# Mutations in a minibinder against a Desulfosporosinus ArsR-family regulator

The target is an ArsR-family transcriptional regulator from Desulfosporosinus.

Target sequence: MEEQIISMKSDFFKALAHPTRVRILERLAKNNEEVCVCELIEDLGVEQSNLSQHLSILRKQQIITSTKVGLRVMYRIKYPEVLTILENVQKILAQQFREGEAMMRHLAER

Starting binder sequence: MSAEDQKEFSELLNQLYFKKDEMPETLEKRPFKSEEEREEYIKSISSEIVELYKGIIKLLDKDNEELRAAQ

Predicted structure:
């Protein structure tokens, strides 16, 4: 049972582990709005077939969800906690740079 | 992150890694005339690296505030 939940967590992180999918999520986070496929293609500069594959991966893990508005399919981040994960990764990266700065500052102030 | 900020981030990051690789190589291989000359090199290149870190951190903080504001 505990191994199953670990595998589910691993699969979730695998769905996030691609530059294009991170870019999709950050674009969907912008302005807290639903975004159509055409806007994603335009904004990210990605071919439609490539984008569709990445959207499918994110949908299978329920990271994003879609609704139909007329002939358009609109996407949004399904759980706001996904945004918190992205923010926390960025905080960790910034902290790593702050630690590097602090070490170099000691050397510069010798 | 804007296209301009992404370009600046990449430039700063490339410069940071170049100087971080340069420092230990220079310390190992350069025949410094004195310990004082060696210390001045360490202070100088460390100061340059600090400024690169500051620039990178500023861009990441700006980008993170934009991400948080979108929530």
């Amino acid at each position: 049972m505990e191994e199953q939940i670990i595998s589910m967590k691993s699969d979730f992180f695998k769905a996030l582990a691609h530059p294009t999918r991170v870019r999709i999520l950050e674009r969907l986070a912008k302005n807290n709005e639903e975004v159509c496929v055409c806007e994603l293609i335009e904004d990210l500069g990605v071919e439609q077939s490539n984008l569709s594959q990445h959207l499918s991966i994110l949908r299978k893990q329920q990271i994003i969800t879609s609704t139909k508005v007329g002939l358009r399919v609109m996407y949004r981040i399904k759980y706001p906690e996904v945004l918190t994960i992205l923010e926390n990764v960025q905080k960790i990266l910034a902290q790593q740079f702050r630690e590097g700065e602090a070490m170099m500052r000691h050397l510069a102030e010798r | 992150m804007s296209a301009e900020d992404q370009k600046e981030f990449s430039e700063l990051l490339n410069q940071l890694y170049f100087k971080k690789d340069e420092m230990p190589e220079t310390l190992e291989k350069r025949p410094f005339k004195s310990e004082e000359e060696r210390e001045e090199y360490i202070k100088s290149i460390s100061s340059e690296i600090v400024e690169l870190y500051k620039g990178i951190i500023k861009l990441l903080d700006k980008d993170n505030e934009e991400l948080r504001a979108a929530q």

All structures and outcomes described here are model predictions rather than experimental results.

## Design 1: Y53R and Q71M

The binder mutations Y53R and Q71M seem to diminish predicted affinity sharply. In the parent, here the starting binder, Y53 in helix 2 lies against target F97, G100, E101 and M104, and the terminal Q71 rests on target L83. The mutant cannot be placed reliably on the target. Arginine is plausibly a poor substitute for an aromatic ring on this largely nonpolar patch, but the two mutations are not separated. Neither is kept.

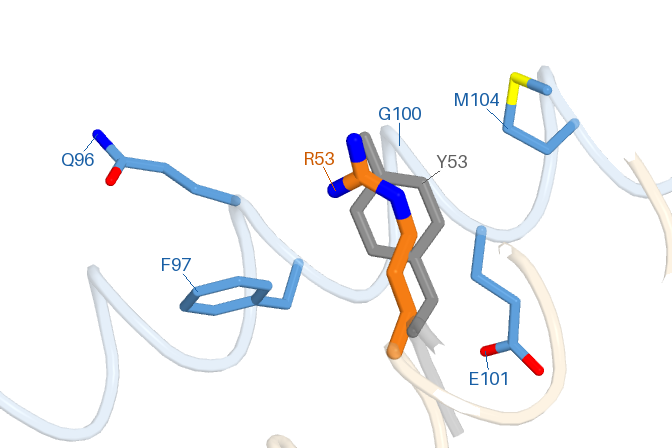
Y53R with target Q96, F97, G100, E101 and M104, showing the old side chain in gray, the new one in orange and target residues in blue. In every panel, a dashed line is a polar contact in that particular model; the text follows the consensus of the predictions, so the two can differ.

## Design 2: K43L and L60A

For K43L with L60A, the computed verdict is a large loss. Both positions are in helix 2. The parent's K43 lies along target R110 and hydrogen-bonds to its backbone, while L60 contacts target A94 and F97 and makes a backbone hydrogen bond to target Q90. Leucine cannot donate a side-chain hydrogen bond, and alanine offers much less nonpolar surface. Either change could explain why no dependable binding mode emerges.

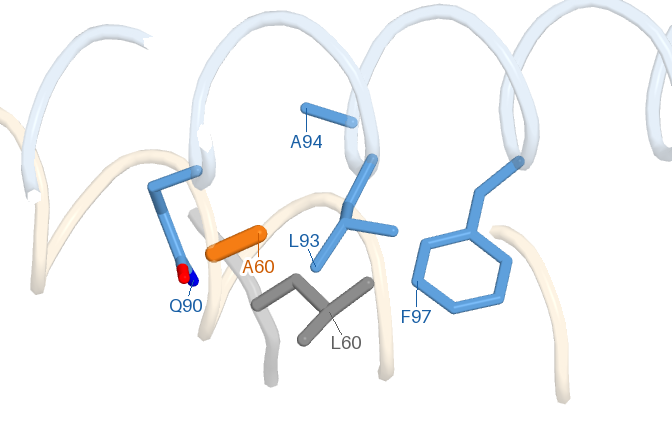
L60A with target Q90, L93, A94 and F97.

## Design 3: L13F and A70V

With L13F and A70V, predicted affinity stays about where it was. In helix 1, F13 meets target F97 just as leucine did. Near the end of helix 2, V70 keeps alanine's contact with target K30 and adds target A29, while binder L67 loses target L86. The larger nonpolar side chains appear to fit without benefit, so the parent stands.

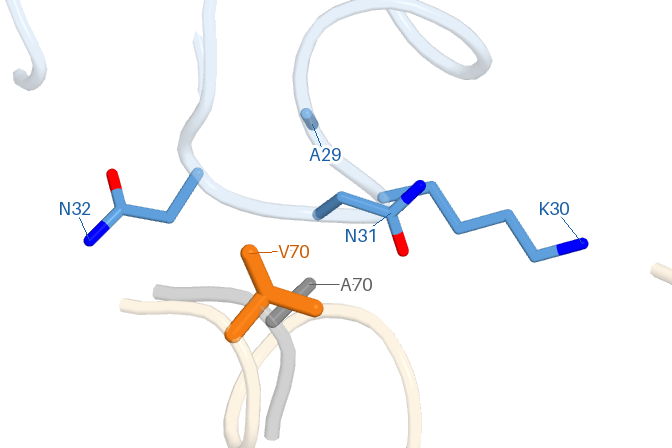
A70V with target A29, K30, N31 and N32.

## Design 4: S46M and I49E

The binder carrying S46M and I49E is predicted to bind far less well than the parent, and its position on the target is uncertain. In the parent's helix 2, S46 sits against target L107 and A108, and I49 against target M104. Methionine may crowd the first site, and glutamate would bring a charge onto nonpolar surface at the second. Their separate effects are unknown.

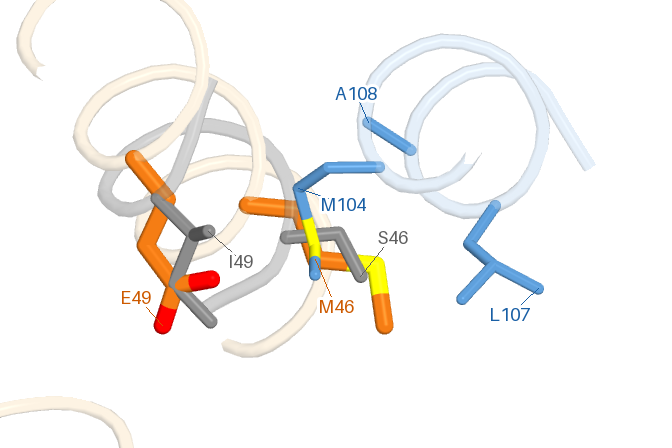
S46M and I49E with target M104, L107 and A108.

## Design 5: N64A

N64A seems to leave predicted affinity intact. N64, in helix 2, rests against target Q90, whereas alanine only grazes target E87 and Q90. The amide therefore appears dispensable in this parent. With no gain, the mutation is not carried forward.

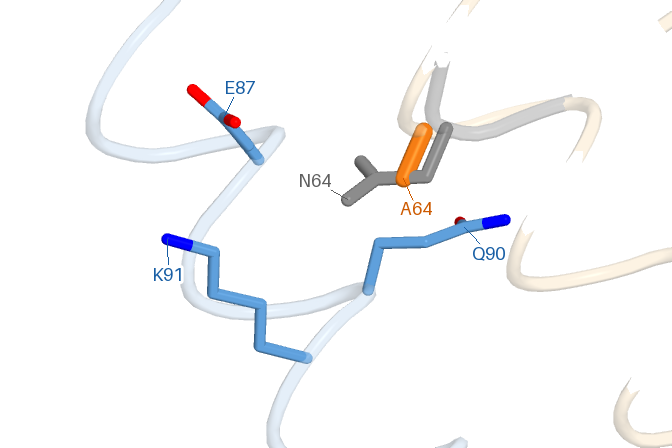
N64A with target E87, Q90 and K91.

## Design 6: M23L and K43E

M23L with K43E registers as a loss in modelled binding. Position 23, in helix 1, is marginal either way: methionine brushes target L107, and leucine brushes target M104 and L107. E43 gives up both the hydrogen bond and the packing with target R110, and only skims target A108. Glutamate cannot donate to a backbone carbonyl as lysine can, making K43E the likelier cause, although it is not tested alone.

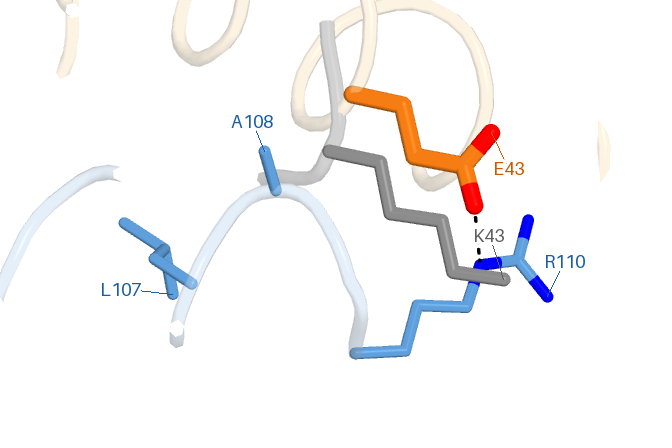
K43E with target L107, A108 and R110.

## Design 7: K43N and S46F

Given K43N and S46F, affinity is expected to fall steeply. The shorter N43 loses the hydrogen bond to target R110 and hardly reaches the target. F46 adds target M104 to serine's contacts with L107 and A108. Elsewhere, binder L60 gains target L93, but binder L16 comes away from target F97. The lost hydrogen bond, a bulky ring disturbing the fit, or both may be responsible.

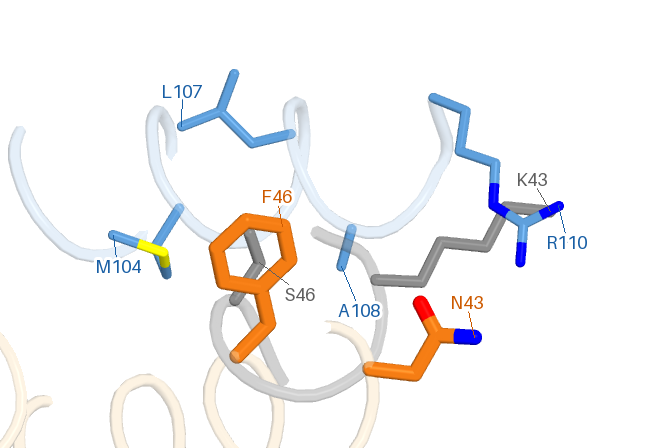
S46F and K43N with target M104, L107, A108 and R110.

## Design 8: L60R

The L60R binder falls far short of the parent in predicted binding and has no reliable docked structure. This single mutation replaces the leucine lying on target A94 and F97 with a long, charged side chain. Together with design 2, it suggests that position 60 needs a substantial nonpolar residue.

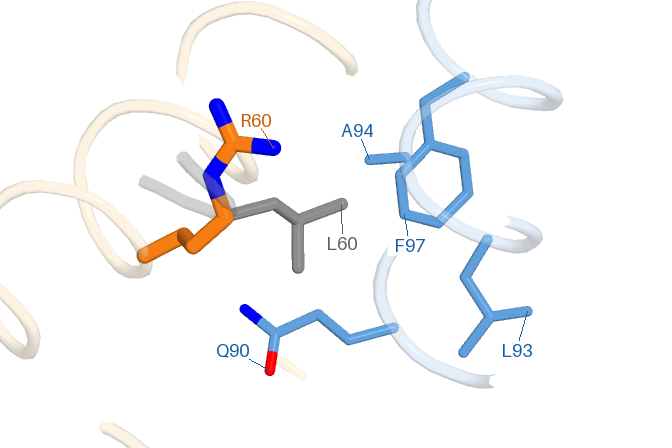
L60R with target Q90, L93, A94 and F97.

## Design 9: S47T and R68N

S47T and R68N, both in helix 2, appear to leave modelled affinity unchanged. Serine and threonine at 47 each make only glancing contact with target A108. R68 forms a salt bridge with target E87 but also lies near the positive target K91. N68 instead packs against E87 and hydrogen-bonds to it, and binder K54 is no longer close to the like-charged target R105. Reduced repulsion may offset the missing salt bridge. The parent is retained.

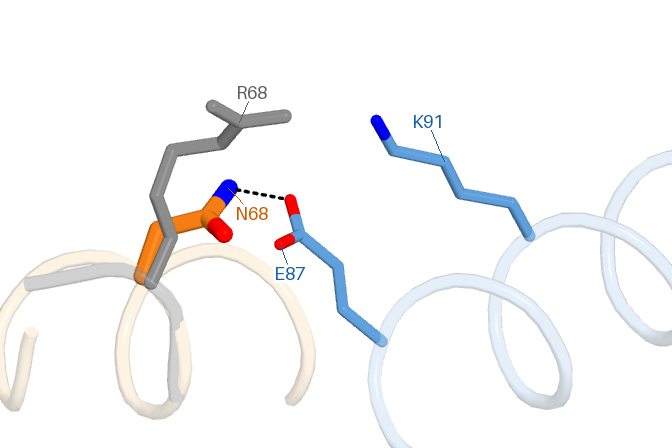
R68N with target E87 and K91.

## Design 10: K43Y and L67I

The computed verdict on K43Y with L67I is a loss. Y43 settles on target A108 and gives up lysine's interactions with target R110. L67, late in helix 2, lies on target L86 and E87, but the β-branched isoleucine holds no stable contact. Each mutation removes an interaction, so neither can be singled out.

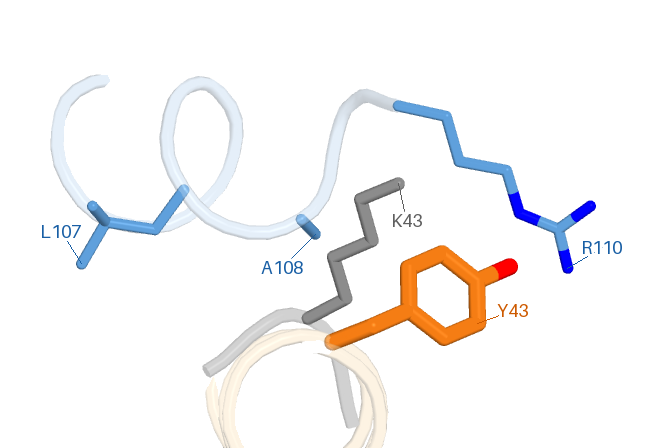
K43Y with target L107, A108 and R110.

## Design 11: I57R and A70G

With I57R and A70G, predicted affinity decreases. I57, in helix 2, covers target F97, R98 and E101. Arginine keeps R98 and forms a salt bridge with E101, but leaves F97, and the bridge between binder D61 and target R98 disappears. G70 trades packing on target K30 for a backbone-to-backbone hydrogen bond with target N32, and binder L60 gains target L93. The new contacts apparently do not repay those lost, and glycine may also loosen the helix end.

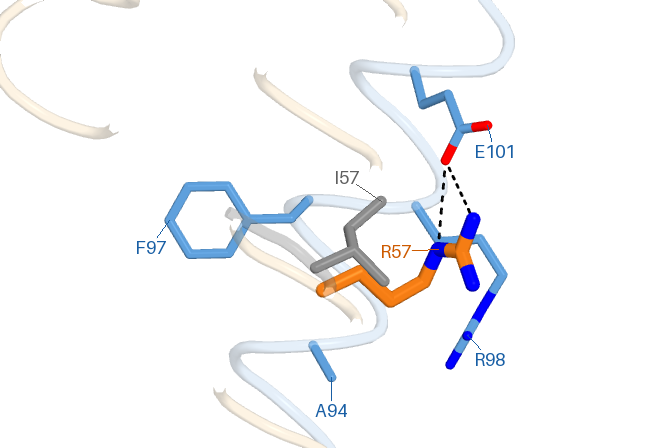
I57R with target A94, F97, R98 and E101.

## Design 12: S10D and D63G

The binder carrying S10D and D63G is predicted to outperform the parent. Position 10, in helix 1, has no persistent target contact before or after. D63, in helix 2, hydrogen-bonds to target Q90 but sits near the negative target E26. Glycine removes both the bond and the charge, only brushing Q90, and binder A70 gains target A29. Relief of repulsion or crowding is a plausible explanation, though S10D may contribute. This design becomes the parent.

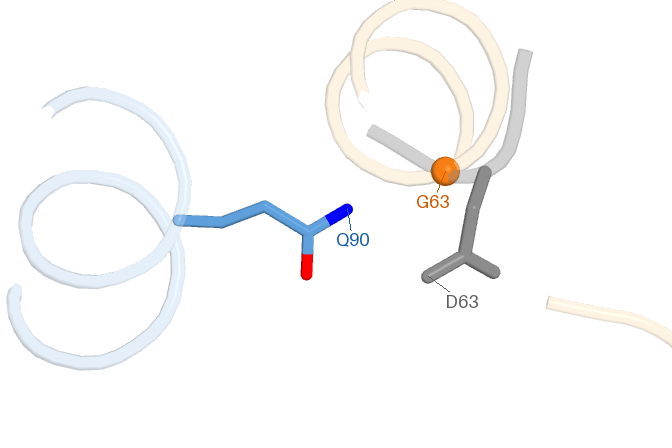
D63G with target Q90.

## Design 13: L16Q

L16Q seems to weaken predicted binding greatly. L16, in helix 1, rests on target F97, while glutamine finds no lasting partner. Binder L13 also loses F97, binder I57 loses target E101, and binder L60 loses its hydrogen bond to target Q90. New contacts of binder D5 with target L107 and R110, and of binder E8 with target M103, point to a shifted binding mode. Leucine here probably helps seat helix 1 against the target's aromatic ring.

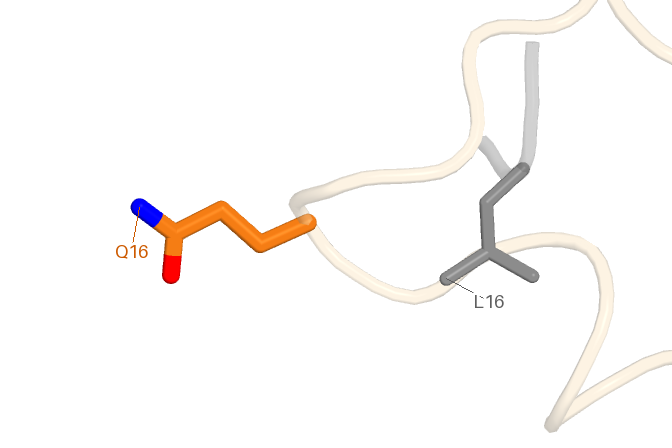
L16Q, with the old binder laid onto the new pose and no target residue close enough to be drawn.

## Design 14: Q71E

Q71E comes out as a loss in computed affinity. In the current parent, Q71 packs against target L83 and hydrogen-bonds to target T84 and E87. Glutamate keeps L83 but loses both bonds and puts a negative charge beside E87, while binder L60 gains target L93. Because the two side chains are similar in shape, charge and the missing amide donor are the likely causes.

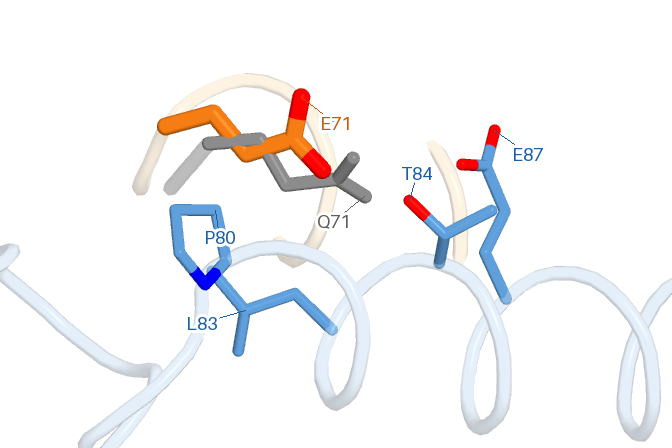
Q71E with target P80, L83, T84 and E87.

## Design 15: N64A

When N64A is made in the current parent, affinity is expected to increase. N64 here contacts target E87 and Q90, and alanine keeps only Q90. Binder L60 exchanges packing on target Q90 for L93, and binder R68 now packs against target E87. The same mutation is neutral in design 5, so its benefit appears to depend on S10D, D63G or both. Small neighbors at 63 and 64 may let the helix settle more closely. This design becomes the parent.

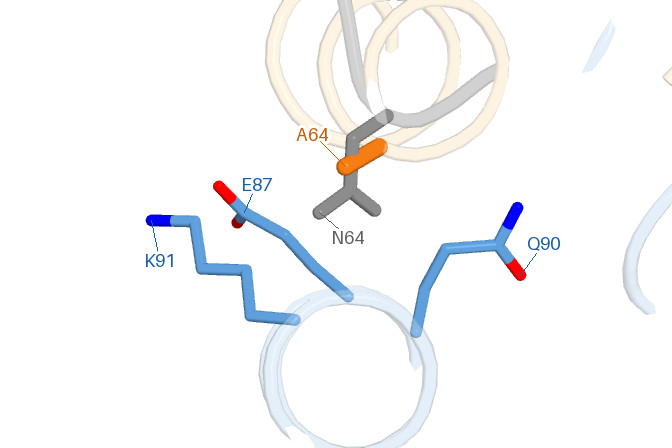
N64A with target E87, Q90 and K91.

## Design 16: G63D and Q71N

The binder with G63D and Q71N trails the parent by a wide margin in predicted binding. D63 recovers its hydrogen bond to target Q90, along with its proximity to target E26. The shorter N71 keeps target L83 but loses packing on T84 and the hydrogen bonds to T84 and E87. Binder L60, A64 and L67 also lose their contacts with target L93, Q90 and L86, respectively. Both mutations may help unseat this end of the helix.

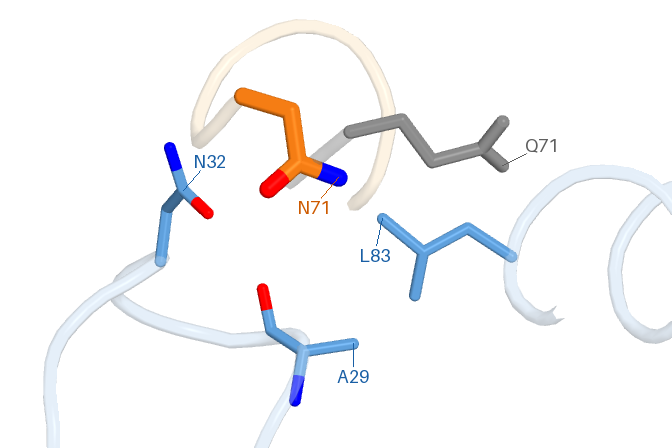
Q71N with target A29, N32 and L83, with the old binder laid onto the new pose.

## Design 17: G63S

G63S appears to diminish modelled affinity. Where glycine scarcely meets target Q90, serine packs against it and forms a hydrogen bond. Binder I42 gains target R110, and binder R68 forms a salt bridge with target E87 while approaching the like-charged target K91. These mostly favorable contacts do not explain the loss. Since serine is uncharged, glycine's advantage may involve size or backbone geometry as well as charge.

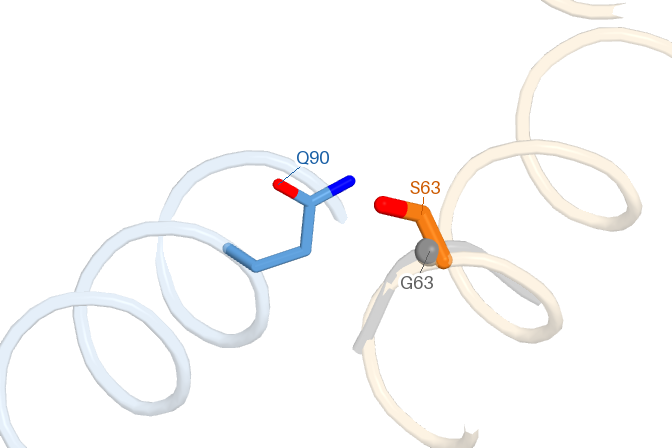
G63S with target Q90.

## The final binder

The best binder overall is design 15, which carries S10D, D63G and N64A. It is predicted to bind far better than the starting sequence, with a confidently modelled interface.

Final binder sequence: MSAEDQKEFDELLNQLYFKKDEMPETLEKRPFKSEEEREEYIKSISSEIVELYKGIIKLLDKGAEELRAAQ

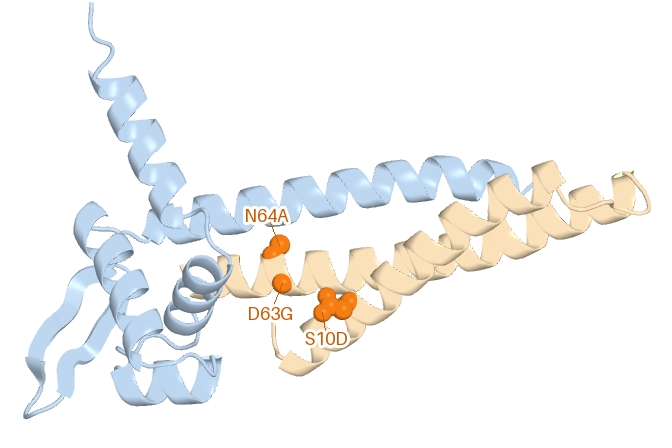
The whole final complex, with the target in pale blue, the binder in pale orange and side chains that differ from the start as orange spheres.

## What the predictions favor

The predictions favor a nonpolar core around target F97, supplied by binder L13, L16, Y53, I56, I57 and L60, and extended toward target M104 by binder I49 and V50. Single mutations give the clearest support for leucine at 16 and 60, while position 13 also accepts phenylalanine. Every design placing a charged or polar residue in this core fares worse, although those at 49, 53 and 57 carry a second mutation.

At one end of the interface, the models favor binder K43, which bonds to the backbone of target R110, and a small residue at 46. That evidence comes only from paired mutations. Binder E39 and D61 form salt bridges with target R110 and R98, but neither is tested directly.

At the other end, the predictions favor glycine at binder 63 with alanine at 64, beside target Q90. Leucine is retained at 67, and glutamine at 71 has the reach and neutral amide to bond with target T84 and E87. Acidic residues near target E26 or E87 are best avoided, and an added hydrogen bond or salt bridge does not by itself signal stronger predicted binding.